Engineer: The target is a DinB family protein from Actinomycetes: MTDAAIPSSPSPQGRTRPDWSGDERSQLAQLLDYNRATVRLKTGGLSDADARRRLTPSPLTSIAGLVAHLVWVERYWIEDVLGGGRVEYPWTDEHPDGDWEQGDTRPLSELLAQYDAACATNREVVAGLDLEHIPRPDSPQPISVRATLLHMIEETARHVGHIDILRELTDGVTGE

The starting binder is: MSLSRLSGASRRLRLLQAYNRFYDDFKEAAREAGEPFSPEEFERAFGRAYFPDGDYDFDLFFFF

Computed backbone of the complex, before any changes:
Amino acid sequence: MTDAAIPSSPSPQGRTRPDWSGDERSQLAQLLDYNRATVRLKTGGLSDADARRRLTPSPLTSIAGLVAHLVWVERYWIEDVLGGGRVEYPWTDEHPDGDWEQGDTRPLSELLAQYDAACATNREVVAGLDLEHIPRPDSPQPISVRATLLHMIEETARHVGHIDILRELTDGVTGE
Amino acid sequence: MSLSRLSGASRRLRLLQAYNRFYDDFKEAAREAGEPFSPEEFERAFGRAYFPDGDYDFDLFFFF
């Protein structure tokens, strides 16, 4: 048997760990999915009231606000930039942070469902594209599919770190 | 509306979205006129439209 890759295995609480010896596409997709799954894990069992708490001086930062923001991060970087979709965003002159504000106006369960739906759509978009593809190759600031996936991993993980801290401040739940 | 005066985490996403829409429109206008796309002219036009105070400072990676 010539299995050169360690299969991915479940992590605590049902997340699938990346295969550290898989090909580049698999590692990028699996690490992004690991961080996406952590959003769901770290928001589990929260009431809307707790998810909306302001626990730092930043006026819009809440767990619910972070989930709402991540919906639109997914839709911008993958559905719009990579997929060419025409996305209608919630920000306006009157509501320049309209995405964050959805954390205060929508149930957490709906925000999480929107996040899962955006992630599912975006897996299909990425599966149809080569990593070296550049949607706007003549742009003065071009970006490849590969670079977009690296950014998505970074931004999702950073916001999961914010959620980790806010969750612990809310009810003492810890862990990665 | 001036995107250069927006604050908060979504300001960068709004600016990035505007940049890509402006790129698409500018490139289509060049194609319809039978002209090649000029990155330099695109950047100047974007700066005039979205940074009218002359403080143009746009970088795709300034989110980091």

Analyst: Every structure and binding outcome here is a computed prediction, not a measurement.

Engineer: Suppose the binder has alanine in place of Leu13 and histidine in place of Leu16. What happens to binding?

Analyst: It is predicted to weaken, so both leucines stay. Ala13 keeps target Tyr76 and Trp91 but loses Val73. His16 keeps target Tyr76 and Trp77 and adds Val81. This hydrophobic patch may disfavor the smaller side chain, the more polar one, or both.

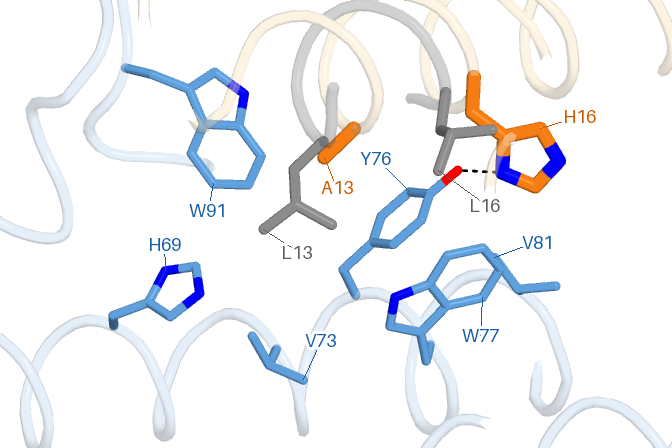
Alanine in place of Leu13 and histidine in place of Leu16 (old gray, new orange), near target Val73, Tyr76 and Trp77 (blue). Dashes in these pictures mark polar contacts in a single prediction; the discussion ignores those that don't recur across predictions.

Engineer: Are leucine in place of Phe37 and methionine in place of Phe42 bad news?

Analyst: Yes, predicted binding suffers badly. The phenylalanines rest against target Asp138 and Pro140 respectively, and without them the binder cannot be placed reliably. Either ring might also support its fold.

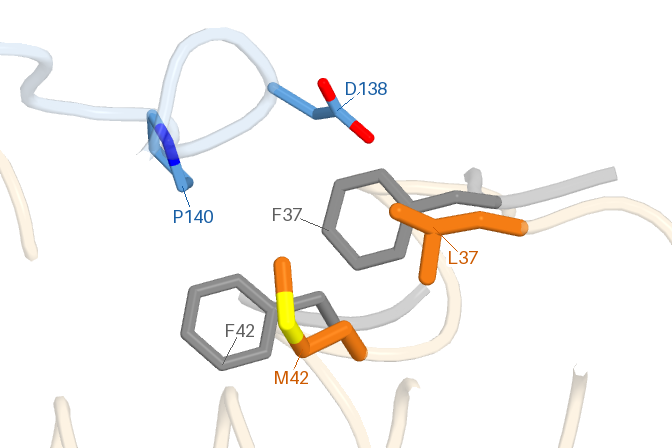
Leucine in place of Phe37 and methionine in place of Phe42, near target Asp138 and Pro140.

Engineer: What does alanine in place of Gln17 do?

Analyst: It strengthens predicted binding, making this variant the current lead. Alanine still touches target Tyr76 and Tyr89, while binder Arg14 reaches target Thr92 and binder Tyr23 hydrogen-bonds to target Asp138. A small, helix-favoring residue may settle more easily against those tyrosines.

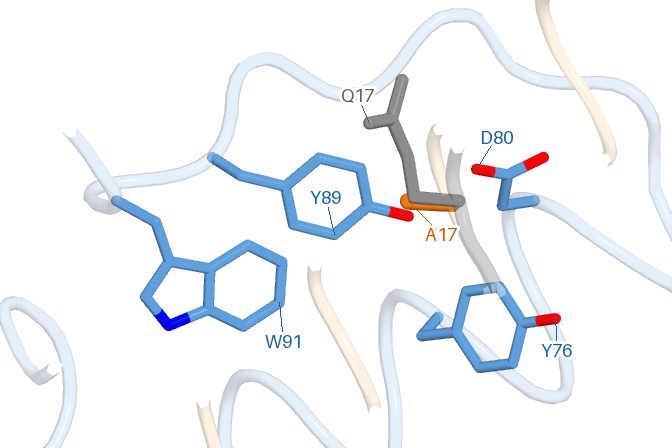
Alanine in place of Gln17, near target Tyr76 and Tyr89.

Engineer: Would glutamate in place of Phe58 and leucine in place of Phe62 make any difference to the current lead?

Analyst: Essentially none is predicted, so neither is kept. Both positions lose contact with target Gln141, but binder Tyr19 picks it up, perhaps compensating.

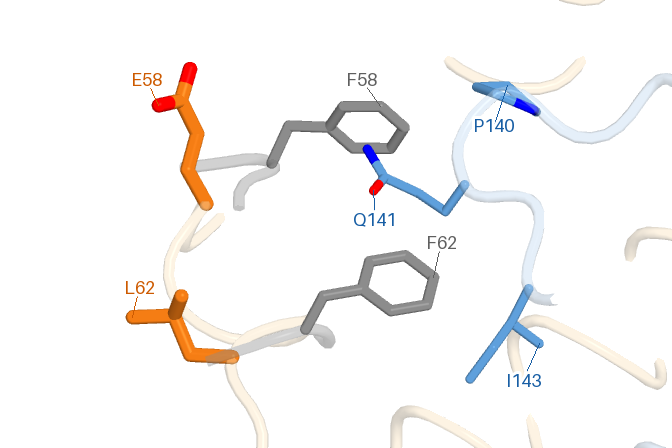
Glutamate in place of Phe58 and leucine in place of Phe62, near target Gln141.

Engineer: Suppose we put histidine in place of Glu43 and lysine in place of Phe61. What happens?

Analyst: Binding is expected to weaken, and both are dropped. His43 lies against target Pro140 as glutamate does, while Lys61 gives up the phenylalanine's contact with target Gln141. Either mutation could be responsible.

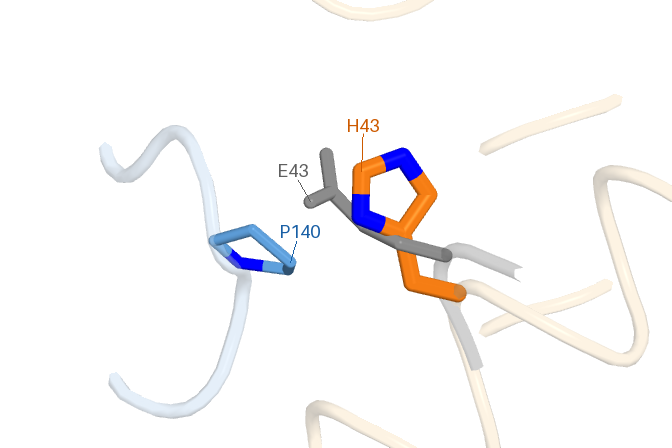
Histidine in place of Glu43, near target Pro140.

Engineer: Is phenylalanine in place of Leu3 bad news?

Analyst: No, the prediction is neutral, and Leu3 stays. Leucine has no stable partner, whereas the ring reaches target Thr56 and His162. Binder Phe61 meanwhile leaves target Gln141, which may offset that gain.

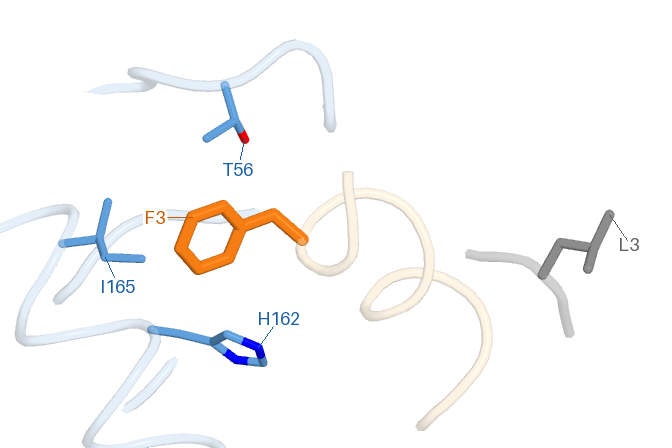
Phenylalanine in place of Leu3, near target Thr56 and His162, with the old binder overlaid on the new pose.

Engineer: What does proline in place of Phe58 do?

Analyst: Nothing notable; modelled binding holds steady and the current lead stands. Packing and a backbone hydrogen bond with target Gln141 dwindle to a glancing touch, and binder Tyr19 again steps in. The ring at 58 looks dispensable.

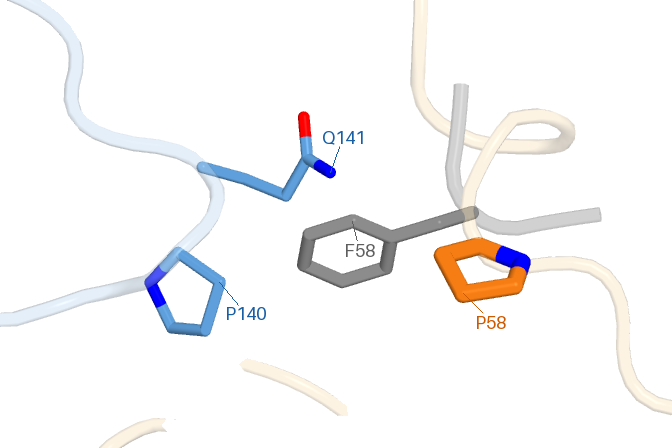
Proline in place of Phe58, near target Pro140 and Gln141.

Engineer: Would a variant with lysine in place of Arg5 and valine in place of Leu15 bind any differently?

Analyst: Yes, more strongly by prediction, so both join the current lead. Arg5 sits near target Arg158, and Lys5 has no lasting contact, possibly easing repulsion between positive charges. Neither residue at 15 steadily touches the target. Binder Ala9 and Ser10 gain backbone hydrogen bonds to target Asp97, and Ala9 meets target Trp100, though other contacts go, including binder Leu6 against target His162. Neither mutation can be credited alone.

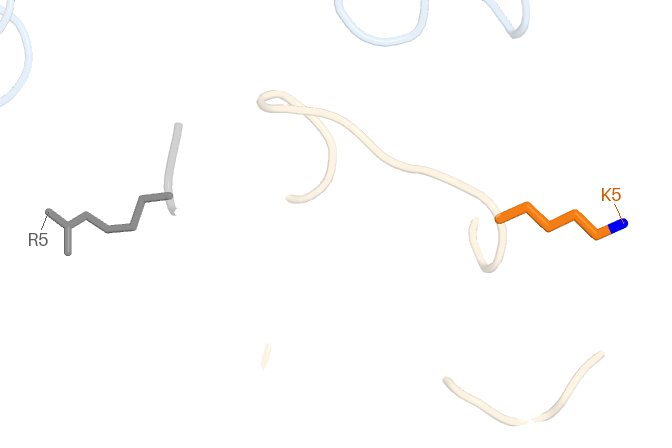
Lysine in place of Arg5, with the old binder overlaid on the new pose and no target residue close enough to draw.

Engineer: Suppose there is threonine in place of Leu13 and isoleucine in place of Phe62. What follows?

Analyst: Predicted binding weakens. Thr13 still meets target Tyr76 and Trp91, but a short, polar side chain may suit those rings less well. Ile62 loses target Gln141, and binder Leu16 loses its backbone hydrogen bond to target Tyr76. The cost could come from either site.

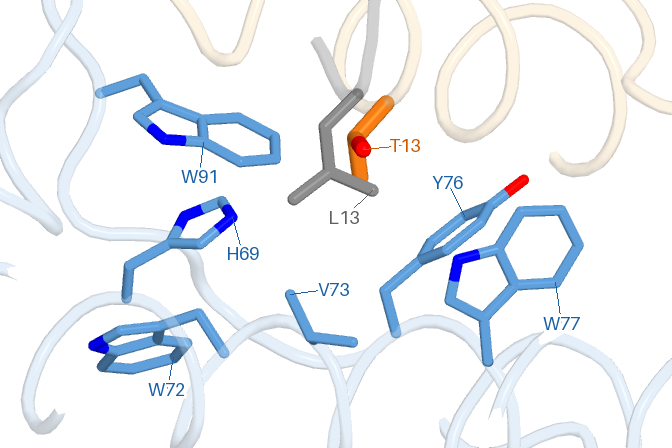
Threonine in place of Leu13, near target Tyr76 and Trp91.

Engineer: Are leucine in place of Ala17 and tyrosine in place of Phe42 bad news?

Analyst: Yes, computed binding suffers. Position 17 keeps target Tyr76, Tyr89 and Trp91, and position 42 keeps target Pro140. Polar contacts reshuffle: binder Asp25 loses its salt bridge to target Arg86, while binder Arg21 pairs with target Asp80 but nears the target's positive Arg136. Extra bulk at either site may nudge the first helix.

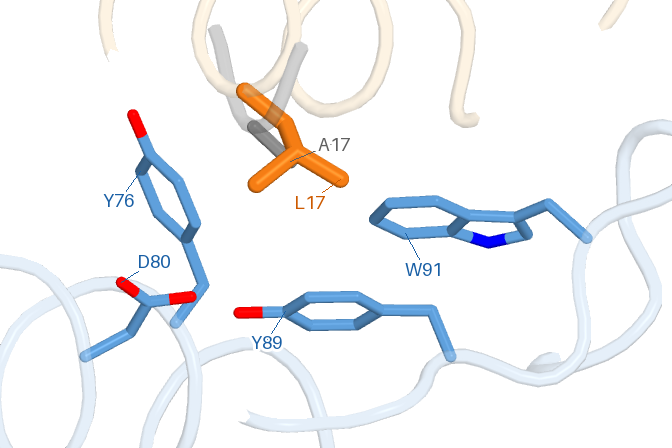
Leucine in place of Ala17, near target Tyr76, Tyr89 and Trp91.

Engineer: What does alanine in place of Glu43 do?

Analyst: It weakens predicted binding. Glutamate, on the binder's second helix, leans on target Pro140, which alanine only grazes. The longer side chain probably provides useful packing despite its charged tip.

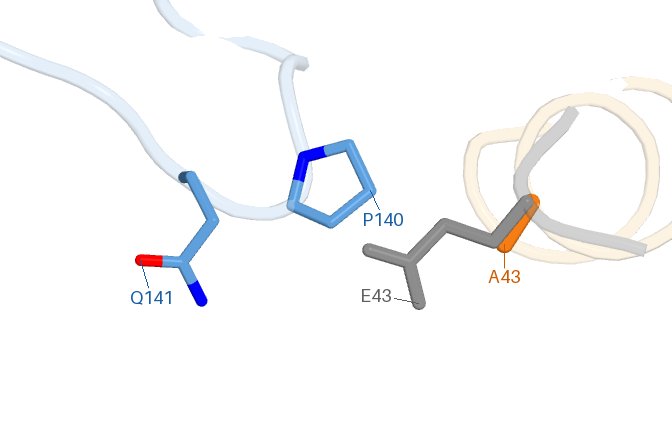
Alanine in place of Glu43, near target Pro140.

Engineer: Would asparagine in place of Ala9 change binding?

Analyst: No, the prediction is essentially the same, so it is not adopted. Both residues touch target Trp100 and make a backbone hydrogen bond to target Asp97. The added amide finds no new partner.

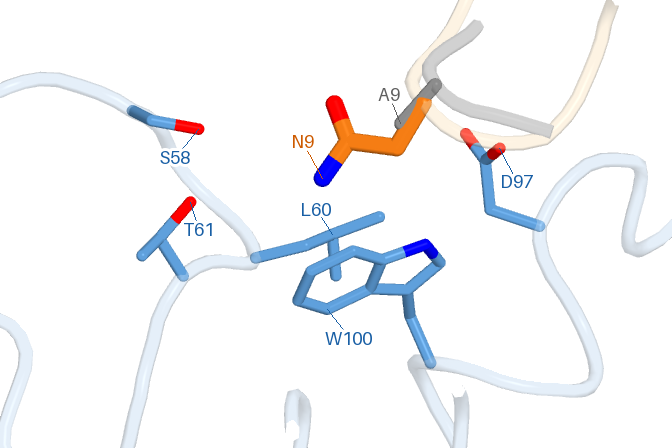
Asparagine in place of Ala9, near target Asp97 and Trp100.

Engineer: Suppose we introduce lysine in place of Leu13 and leucine in place of Tyr23. What happens?

Analyst: Binding is expected to weaken sharply. Lys13 keeps target Tyr76 and Trp91 and adds Trp77, but burying a charge among those rings is probably costly. Leu23 touches target Asp138 instead of Arg136 and Ser139. With both changes the binder shifts, and its Ala9 and Ser10 lose their backbone hydrogen bonds to target Asp97.

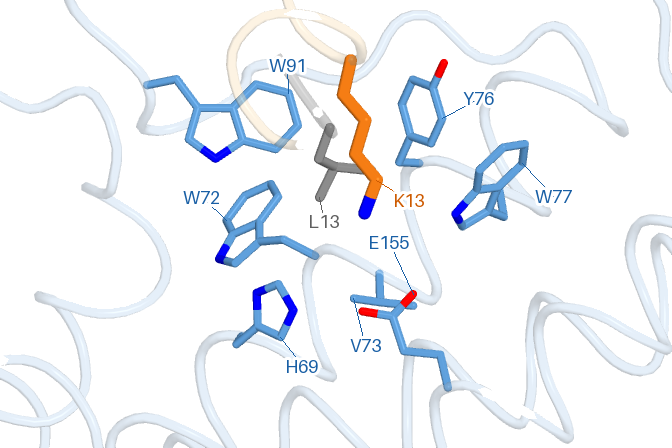
Lysine in place of Leu13, near target Tyr76, Trp77 and Trp91.

Engineer: Are proline in place of Ala9 and proline in place of Phe58 bad news?

Analyst: No, good news: predicted binding rises, and both enter the current lead. Pro9 trades the backbone hydrogen bond to target Asp97 for packing, keeps target Trp100 and adds Leu60. Binder Leu13 gains target Trp72, and binder Arg14 hydrogen-bonds to the backbone of target Pro96. Position 58 only brushes target Gln141 either way. Since Pro58 alone is neutral in an earlier lead, Pro9 is the likelier contributor, perhaps by stiffening the entry to the first helix.

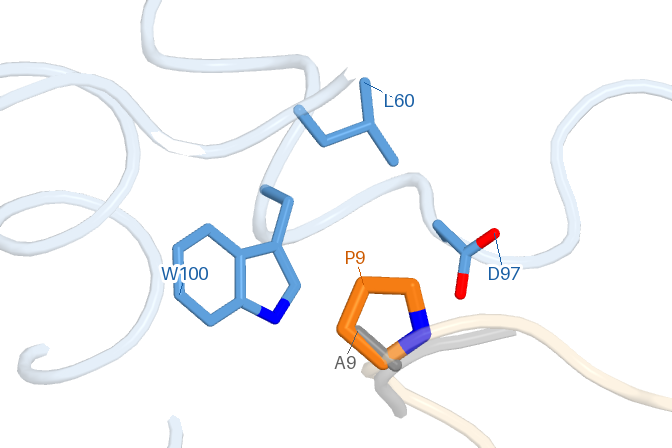
Proline in place of Ala9, near target Leu60, Asp97 and Trp100.

Engineer: What does alanine in place of both Glu32 and Arg44 do?

Analyst: Nothing notable to predicted binding, so the current lead stands. Neither helical position has a steady partner on the target before or after.

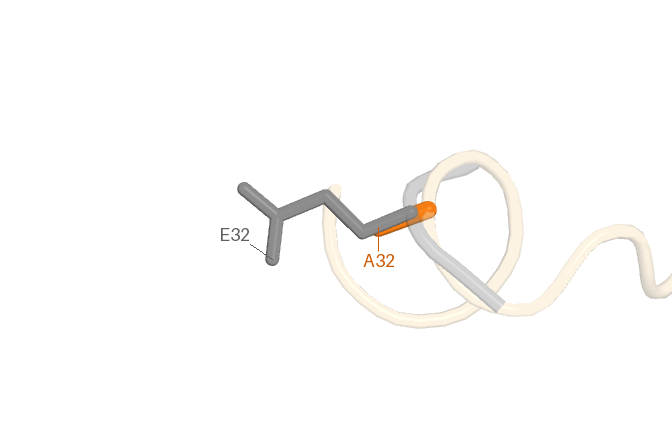
Alanine in place of Glu32, with no target residue close enough to draw.

Engineer: Would a variant with methionine in place of Leu16 and alanine in place of Glu28 bind differently?

Analyst: Yes, more weakly by prediction. Met16 still touches target Tyr76 but loses the backbone hydrogen bond to it, along with the packing against target Trp77. Position 28 has no lasting contact either way, so suspicion falls on methionine.

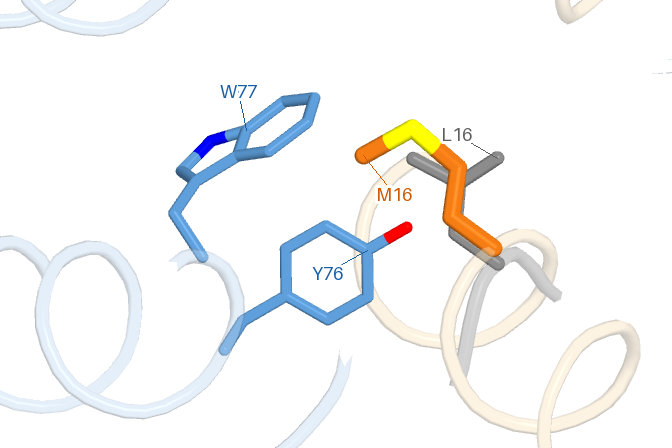
Methionine in place of Leu16, near target Tyr76 and Trp77.

Engineer: Suppose methionine in place of Leu16 comes with alanine in place of Arg44. What then?

Analyst: Modelled binding weakens again, with the same losses at target Tyr76 and Trp77. Position 44 stays off the interface, and Ala44 is harmless alongside Ala32, which further implicates Met16. Branched leucine may fit these rings better than flexible methionine.

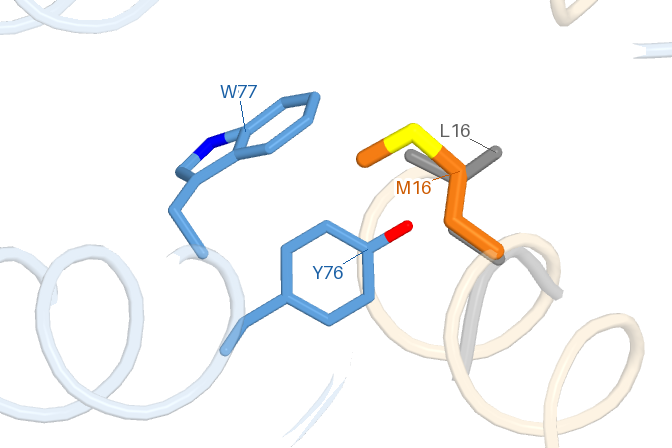
Methionine in place of Leu16, beside target Tyr76 and Trp77.

Engineer: Which design comes out best?

Analyst: The one carrying Lys5, Pro9, Val15, Ala17 and Pro58. It is predicted to bind far better than the start, with a confidently modelled interface: MSLSKLSGPSRRLRVLAAYNRFYDDFKEAAREAGEPFSPEEFERAFGRAYFPDGDYDPDLFFFF

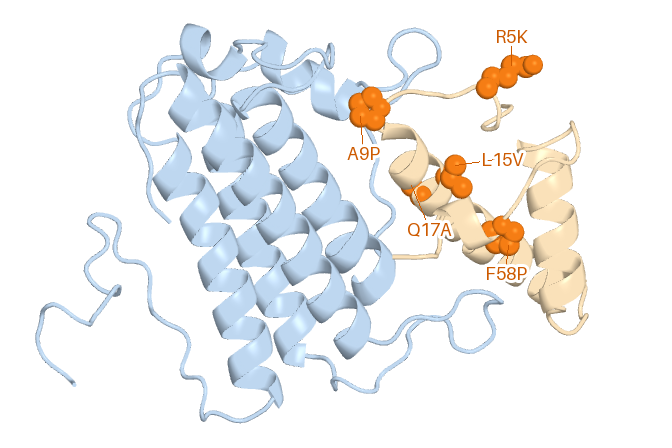
The final complex, with the target pale blue, the binder pale orange and the mutated side chains as orange spheres.

Engineer: What does this target want from a binder?

Analyst: The predictions favor a helix laid across the target's aromatic patch of Trp72, Tyr76, Trp77, Tyr89 and Trp91, with leucines at binder positions 13 and 16 and a small alanine at 17. Proline suits position 9, against target Leu60 and Trp100, while binder Ser10 hydrogen-bonds to target Asp97 and Asp99. Further along, binder Asp24, Asp25 and Lys27 form salt bridges with target Arg136, Arg86 and Asp138 respectively, though no variant mutates them.

They also favor covering the target loop from Arg136 to Pro140 with the binder's aromatic Tyr23, Phe37 and Phe42, plus the reach of Glu43. They disfavor small, polar or charged residues at 13, histidine or methionine at 16, bulk at 17, alanine at 43 and replacing those aromatics. Except for Ala43, these warnings rest on paired mutations. Binder positions 3, 32, 44 and 58 appear more forgiving.